Side-chain substitutions in a minibinder against a bacterial MutT/nudix family protein

The site on this bacterial MutT/nudix family protein mixes hydrophobic side chains on β-strands with polar backbone groups and charged neighbours. A binder must cover the nonpolar surface while compensating any polar groups that it removes from water. All structures and binding outcomes here are predictions, with no experimental measurements behind them.

Target sequence: MTQPKIGVGVLIVREGRLLLGRRRGSHGADSWSAPGGHLEFGETPEACARREVLEETGLVVGKLAKVAFTNDFFIAEKKHYVTLFMLTEDVRGTPQRCEPDKCAGWEWFSADELPQPLFAPLETLLQEGGLLPLLTGR

Starting binder sequence: MEEEEESEEESEEQIEQIKYYAFILIEFYEEIKKNSKTKNIAKRNYEQFKEAFIQIAIQIFQQ

Computed backbone of the complex, before any changes:
């Protein structure tokens, strides 16, 4: 039994569209994910969210709401992740590909046009009915 | 020896890290449960919360 890793995923919504980027170079390569990363010891989920979004996209986010989490087992990799999802509609700037070795680019997607495949934690959130209400159900 | 610090045994530092993660998960769940916008999502997440918390708690109590 391995200790789970805790990650943060930031659902950034602007004009009804979700920001997703295509992953590169690591597990889940070529799948689409929200900005995010690993929670560090002593770091709050909000601080992690702001740090990872800025590092990966250059965006500055304002108010963050805690909205969901997922519990994902990657059997083949023997990994266990708990992903904490936060939502914001308060975002400033235009997303930039700040880490090109890790991300192929950022795009905005409407809820009915989400790309495939989604990175596993985000796919889990979608399949459990937790994602679409956040994007559409105000 | 230094391989003992690589020991997968419950080092004091590792135990504190696991306790911190348990605290973070509990606080996060309580916040989404209280929020009127997210309480239905929290309801759907309850079984996942129990599962994740149990796994973290097992790591805390392993000797």
């Amino acid at each position: 039994m391995t200790q789970p890793k805790i990650g943060v995923g930031v659902l950034i919504v602007r004009e009804g569209r979700l920001l997703l980027g295509r992953r590169r170079g690591s597990h889940g390569a070529d799948s689409w994910s929200a900005p995010g990363g690993h929670l560090e010891f002593g770091e709050t989920p909000e601080a992690c969210a702001r740090r990872e979004v800025l590092e990966e996209t250059g965006l500055v986010v304002g108010k963050l709401a805690k909205v969901a989490f997922t519990n994902d087992f990657f059997i083949a990799e023997k990994k266990h992740y708990v992903t904490l999802f936060m939502l914001t509609e308060d975002v400033r700037g235009t997303p930039q590909r700040c880490e090109p070795d890790k991300c192929a680019g950022w795009e905005w997607f409407s809820a009915d046009e989400l790309p495939q495949p989604l990175f596993a934690p985000l796919e889990t959130l979608l399949q459990e009915g937790g994602l679409l209400p956040l994007l559409t159900g105000r | 020896m230094e391989e003992e610090e690589e020991s997968e045994e419950e080092s004091e530092e590792q135990i504190e890290q696991i306790k911190y993660y348990a605290f973070i998960l509990i606080e996060f769940y309580e916040e989404i449960k209280k929020n009127s916008k997210t309480k239905n999502i929290a309801k759907r997440n309850y079984e996942q919360f129990k599962e994740a918390f149990i796994q973290i708690a097992i790591q805390i109590f392993q000797q």

The 63-residue binder met the target mainly through its second and third helices. Each candidate was made from, and compared with, the best design so far, called the template.

The first candidate combined Y21V and F28E in helix 2. Binder Tyr21 had touched target Ile6, while Phe28 lay against target Lys66, Ala68, Leu84 and Met86. Predicted affinity decreased sharply, and no reliable complex emerged. Burying a carboxylate among largely nonpolar groups was probably costly, although the smaller residue at 21 may have contributed.

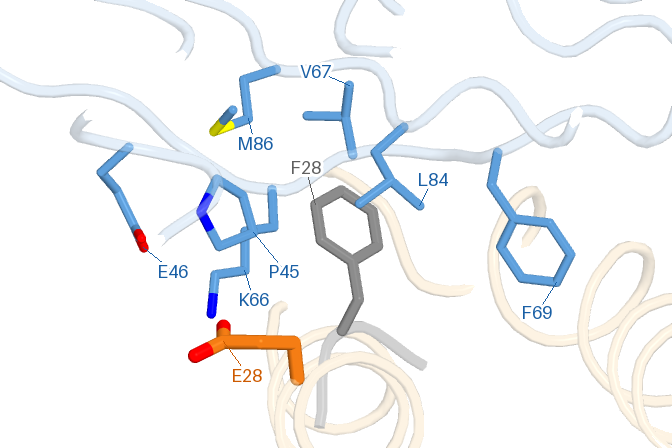
F28E beside target Lys66, Leu84 and Met86, with the old side chain gray, the new one orange and target residues blue. In every panel, a dashed line is a polar contact in that particular model; the description keeps to bonds found in a majority of the models.

E31Q and I32W changed neighbours that both touched target Lys66, with the isoleucine also reaching Val67 and Phe69. Computed binding went down, and the binder's placement was uncertain. Tryptophan may have been too bulky against this strand.

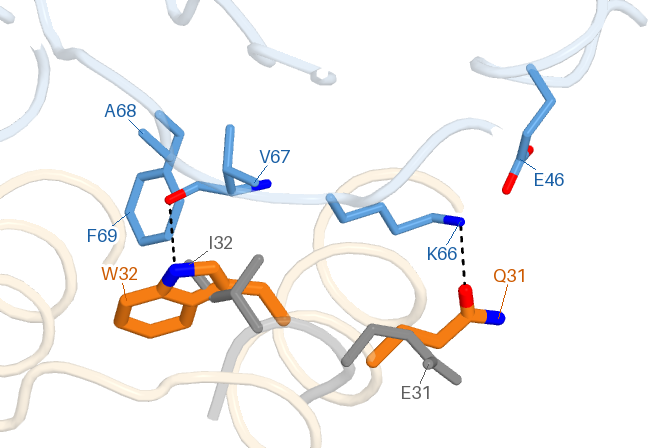
I32W and E31Q near target Lys66, Val67 and Phe69.

The next candidate carried I24V, N35Q, K37V and Q48N. Binder Ile24 had touched target Leu39 and Pro45, and loop residues 35 and 37 had no lasting contacts. In helix 3, Gln48 hydrogen-bonded to target Glu128 and the Asn71 backbone. Predicted affinity increased greatly, and this became the template. Val24 kept the same partners, Gln35 bonded to the target's Lys66 backbone, and Val37 stayed free. Asn48 bonded to the target's Phe69 backbone and Glu128, and through its own backbone to Asn71. The shorter amide plausibly suited the strand's polar groups, but no substitution was tested alone.

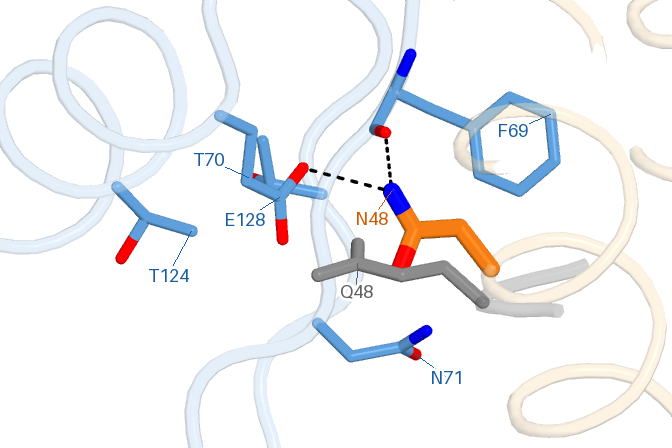
Q48N among target Phe69, Asn71 and Glu128.

Q17R, Y21L, I32Y and A52V altered contacts with, respectively, target Phe41, Ile6 and Leu39, the strand from Lys66 to Phe69, and Val82. The candidate was expected to be a much weaker binder and had no dependable pose. Added bulk at 32 or 52 may have held the helices off the surface.

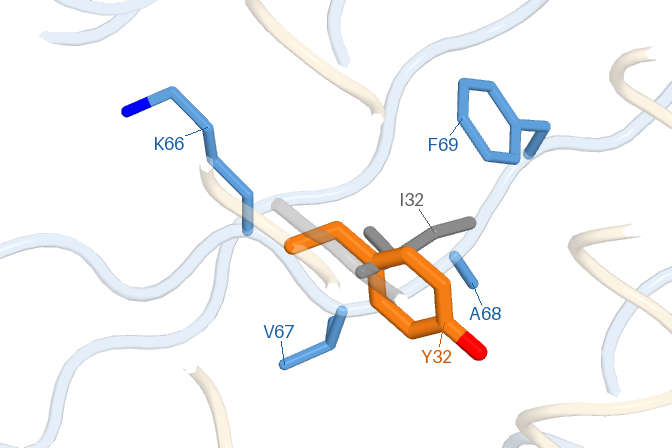
I32Y against target Lys66 through Phe69.

V24L, L25N, E31L and E51L came together. Binder Val24 had met target Leu39 and Pro45, and Leu25 target Phe69; Glu31 reached target Lys66, and Glu51 target Asn71 and Phe73. Computed binding went down steeply, leaving no credible complex. A polar asparagine in a hydrophobic contact was one possible cause.

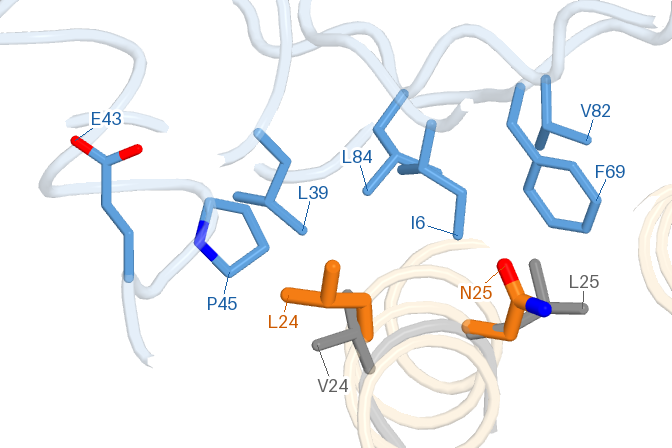
V24L and L25N near target Leu39, Pro45 and Phe69.

E16F, F28L, E31D and N45S replaced the binder ring that now touched target Pro45, Lys66, Phe69, Leu84 and Met86, along with a glutamate on Lys66. Binder Glu16 had only grazed target Phe41, and Asn45 target Ala68 and Phe69. Predicted affinity was far lower, with the pose unresolved. Leucine, though hydrophobic, may not have filled the ring's space.

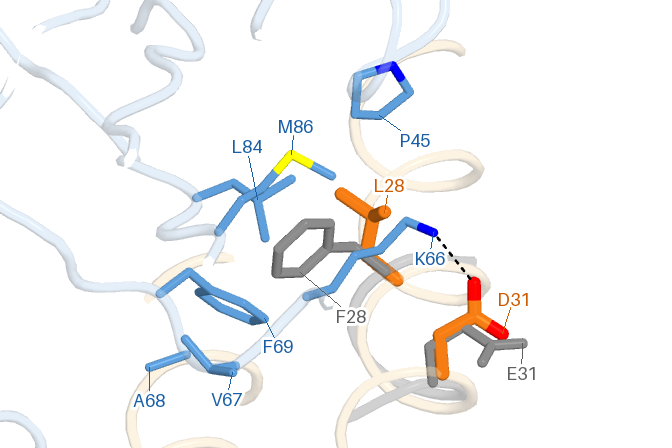
F28L and E31D beside target Lys66, Leu84 and Met86.

F28Q and N48L exchanged that same ring and the amide bonded to target Phe69 and Glu128. The pair was predicted to weaken binding severely, and no trustworthy arrangement was found. Both changes probably mismatched their surroundings, putting an amide on nonpolar surface and a hydrocarbon against hydrogen-bonding partners.

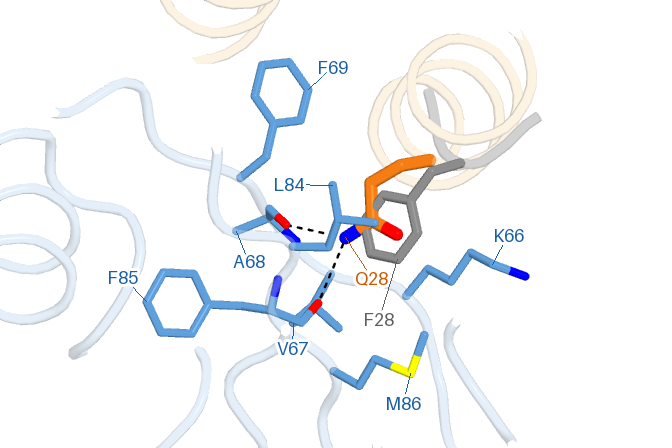
F28Q among target Phe69, Leu84 and Met86.

E16K, Y20D, E51V and I56R followed. Binder Tyr20 had rested on target Phe41 and Gly42 and bonded to the Glu43 backbone; the other residues lay by target Phe41, Asn71, Phe73 and Pro4. Predicted affinity decreased greatly, and the binder could not be placed reliably. Aspartate may have left the loop uncovered while repelling its glutamates.

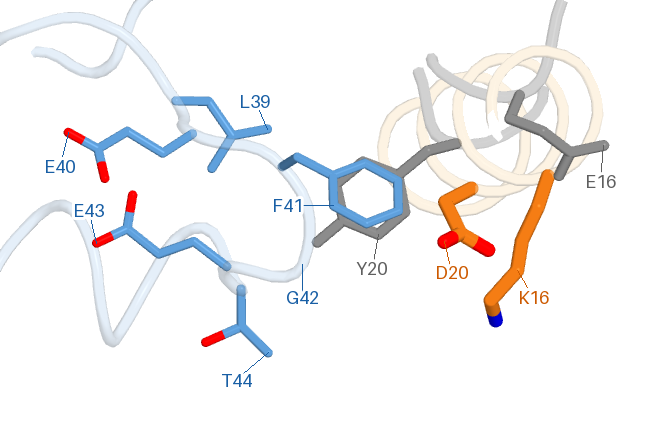
Y20D and E16K by target Glu40, Phe41 and Glu43.

Y20D was then combined with Y29F, I41M and N45L. Binder Tyr29 had touched target Phe69, Ile41 had brushed target Gly129 and Pro133, and Asn45 sat by the strand. Computed binding went far down, again without a clear pose. The recurrence cast suspicion on Asp20 without isolating it.

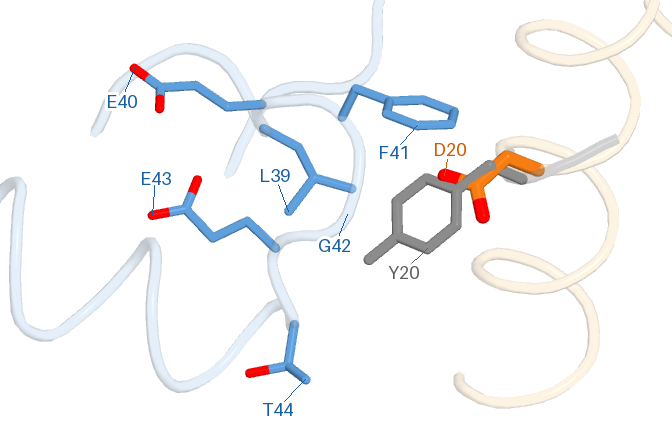
Y20D along the target loop from Leu39 to Glu43.

Q35E and N45F replaced a binder amide bonded to the target's Lys66 backbone and another lying lightly against Ala68 and Phe69. Predicted affinity was much lower. Glu35 had no stable contact, consistent with a carboxylate's inability to donate a hydrogen bond. Phe45 touched target Ala68, but binder Phe28 lost target Phe69 and Asn48 lost its backbone bond to target Asn71, suggesting that the ring disturbed the fit. A new salt bridge from binder Glu31 to target Lys66 did not compensate.

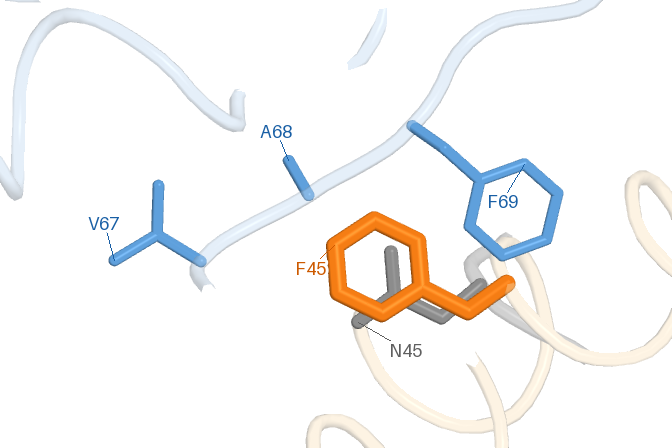
N45F against target Val67, Ala68 and Phe69.

E51Q and A52M changed helix 3 where the glutamate met target Asn71 and Phe73 and the alanine met Val82. This candidate was expected to be a far weaker binder. Met52 still reached target Val82, but Gln51 only skimmed target Asn71, and binder Leu25 lost target Phe69. Methionine may have crowded a space suited to alanine.

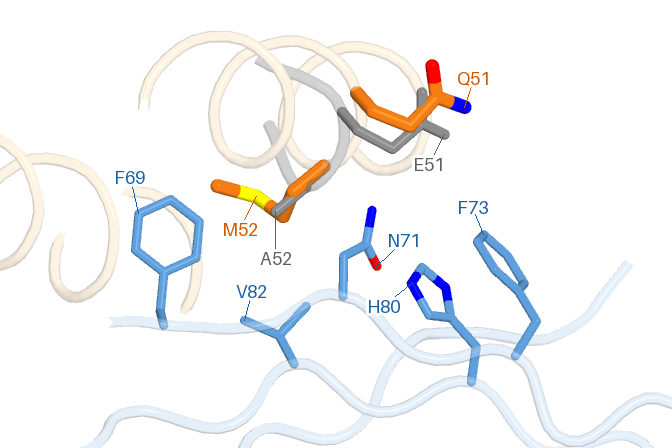
A52M and E51Q near target Asn71, Phe73 and Val82.

F28I and F49S replaced two binder rings that both touched target Phe69. Computed binding went down markedly, with no well-defined complex. Neither a branched chain nor a small alcohol seemed likely to reproduce that broad aromatic contact.

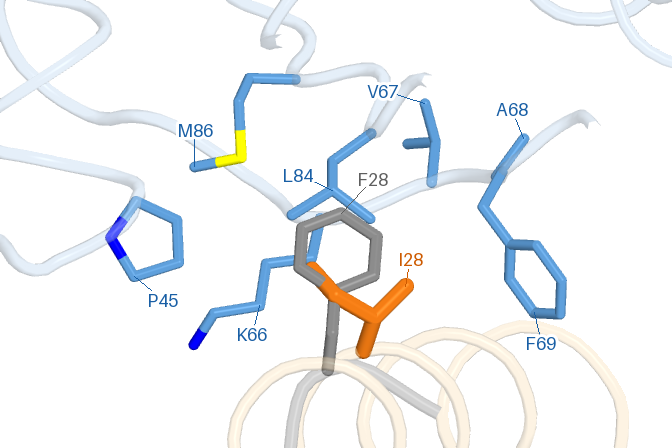
F28I beside target Phe69, Leu84 and Met86.

Y29R, N48Y, F49D and Q62I changed three binder residues around target Phe69 and one touching target Met1. They were predicted to weaken binding greatly. The binder shifted, with Tyr48 lying against target Ala68, Leu125 and Glu128 without the former hydrogen bonds. Arg29 and Ile62 were disengaged, and Asp49 scarcely reached target Phe69. Charges probably made poor partners for that ring.

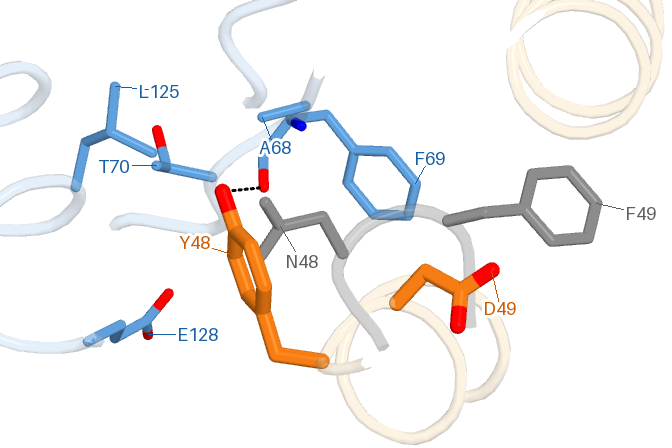
N48Y and F49D near target Phe69, Leu125 and Glu128.

E16A and E51Y replaced the binder glutamate near target Phe41 and the one on Asn71 and Phe73. Predicted affinity was essentially unchanged, and the template was kept. Ala16 touched target Phe41 and Tyr51 additionally reached target His80, so extra contact there brought no evident benefit.

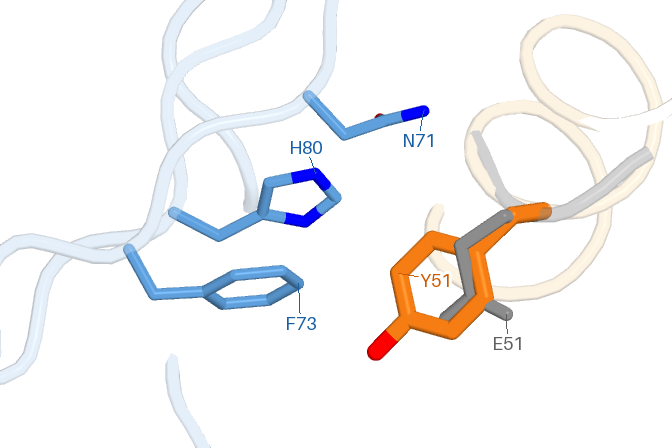
E51Y with target Asn71, Phe73 and His80.

Y21W, F28T, F49V and Q55N altered the tyrosine on target Ile6 and Leu39, both phenylalanines on target Phe69, and a glutamine on target His80. Predicted affinity decreased steeply, and the pose was undetermined. The small residues at 28 and 49 probably left hydrophobic surface uncovered.

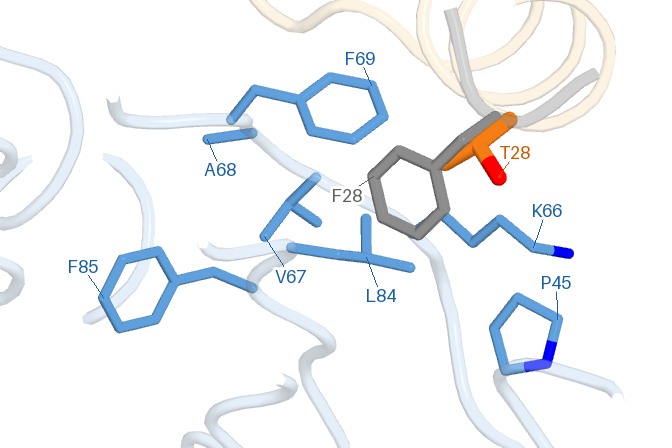
F28T near target Pro45, Phe69 and Leu84.

Y20F and I32T removed the hydroxyl from the tyrosine bonded to the target's Glu43 backbone and shrank the residue lying along Lys66 to Phe69. Computed binding went up, and this became the template. Phe20 spread along target Leu39 to Glu43, while Thr32 retained target Lys66, Val67 and Phe69. Binder Asn40 gained a bond to the target's Glu128 backbone, and Ile41 reached target Gly130 and Leu134. The smaller side chains may have let the helices settle, though their separate effects were unknown.

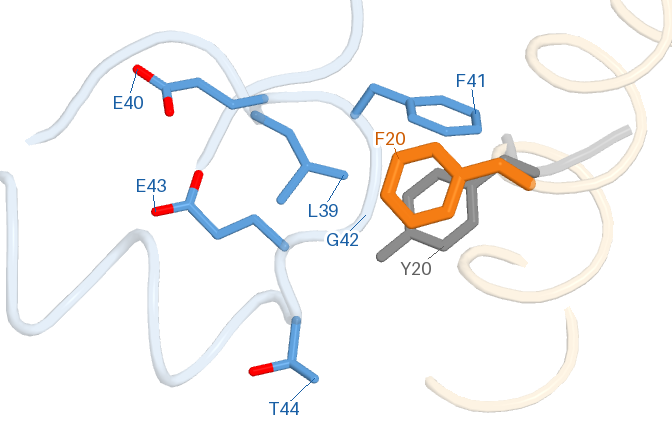
Y20F along target Leu39 through Glu43.

Y21D, Q35N, R44K and N48K came next. Binder Tyr21 had touched target Ile6, Gln35 touched target Ala65, Arg44 formed a salt bridge with target Glu128, and Asn48 bonded to target Phe69, Asn71 and Glu128. Predicted affinity was lower. Asp21 and Asn35 kept their neighbours, the latter adding a bond to the target's Lys66 backbone. Lys48 took over the salt bridge but lost the strand hydrogen bonds, which may have been the more valuable interaction.

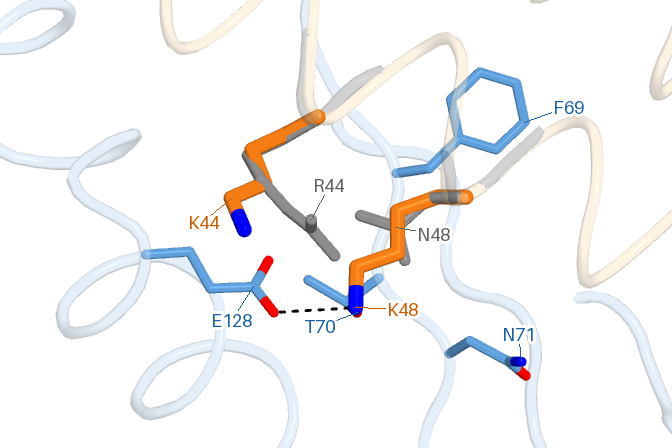
N48K and R44K beside target Phe69, Asn71 and Glu128.

I15K and E16K changed a residue without persistent contacts and its neighbour on target Phe41. Computed binding stayed about level, and the template was retained. Lys15 remained free and Lys16 still touched target Phe41, suggesting tolerance of charge there, although binder Arg44 lost its salt bridge.

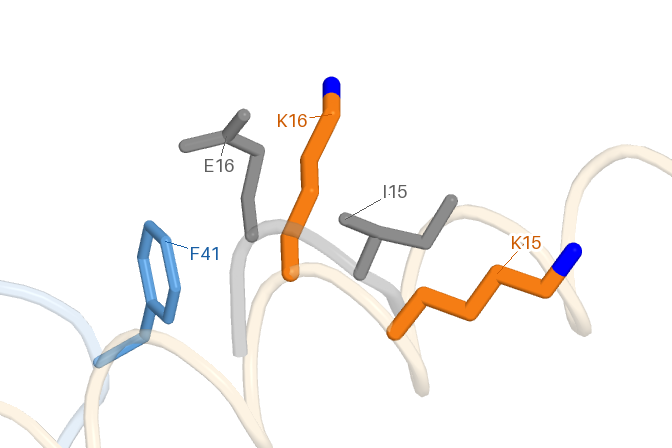
E16K and I15K near target Phe41.

F49Y and I58T altered a ring on target Phe69 and a residue with no regular partner. The pair was predicted to weaken binding substantially. Tyr49 kept its partner, reached target Asn71 and bonded to target Glu128, while Thr58 stayed free. Binder Phe20 lost target Leu39 and Glu40, though Tyr21 gained contacts on that loop. Accommodating the hydroxyl may have displaced the binder, but the contacts did not clearly explain so large a loss.

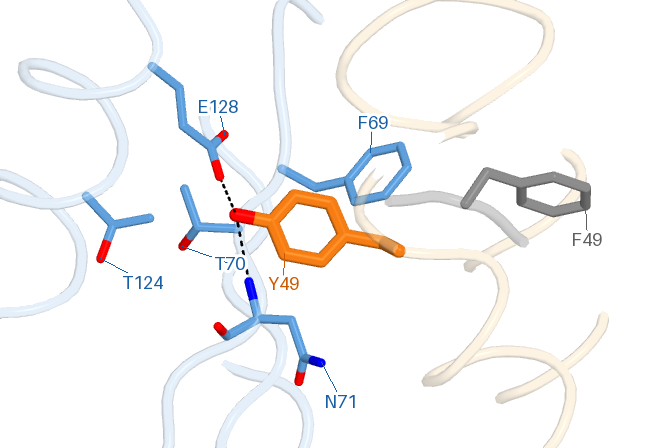
F49Y among target Phe69, Asn71 and Glu128.

The best design carried Y20F, I24V, I32T, N35Q, K37V and Q48N. Its predicted affinity was far higher than that of the start, and its interface was modelled with confidence.

Final binder sequence: MEEEEESEEESEEQIEQIKFYAFVLIEFYEETKKQSVTKNIAKRNYENFKEAFIQIAIQIFQQ

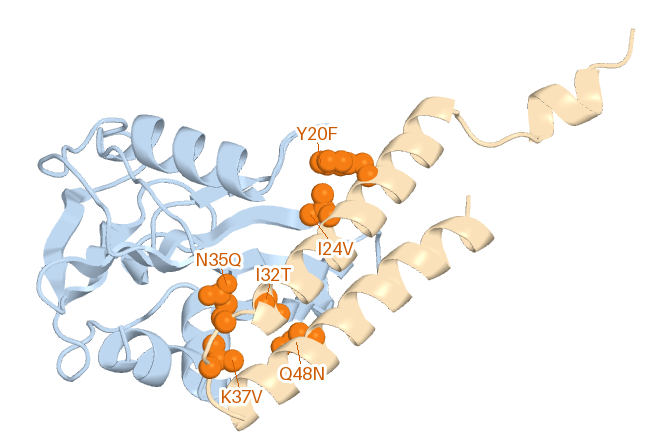
The final complex, with the target pale blue, the binder pale orange and side chains that differ from the start as orange spheres.

Overall, the predictions favored an aromatic core flanked by small residues and neutral amides, although substitutions always came in groups and each preference remains an inference. Binder Phe28 covered target Pro45, Phe69, Leu84 and Met86, and Phe49 also met target Phe69. Every candidate replacing either had much lower predicted affinity, and replacing binder Tyr21, on target Ile6, also accompanied losses. Position 20 suited a ring along the target's Phe41 loop, with no need for a hydroxyl.

The favored polar residues were binder Asn45 and Asn48, which bonded to the target's strand backbone, with Asn48 also engaging target Glu128. Compact side chains suited binder positions 24, 32 and 52, while 15, 16 and 51 tolerated some variation. The predictions argued against charges at 20, 28 or 49, large rings at 32, added bulk at 52, and replacing the strand-facing asparagines with hydrophobic residues.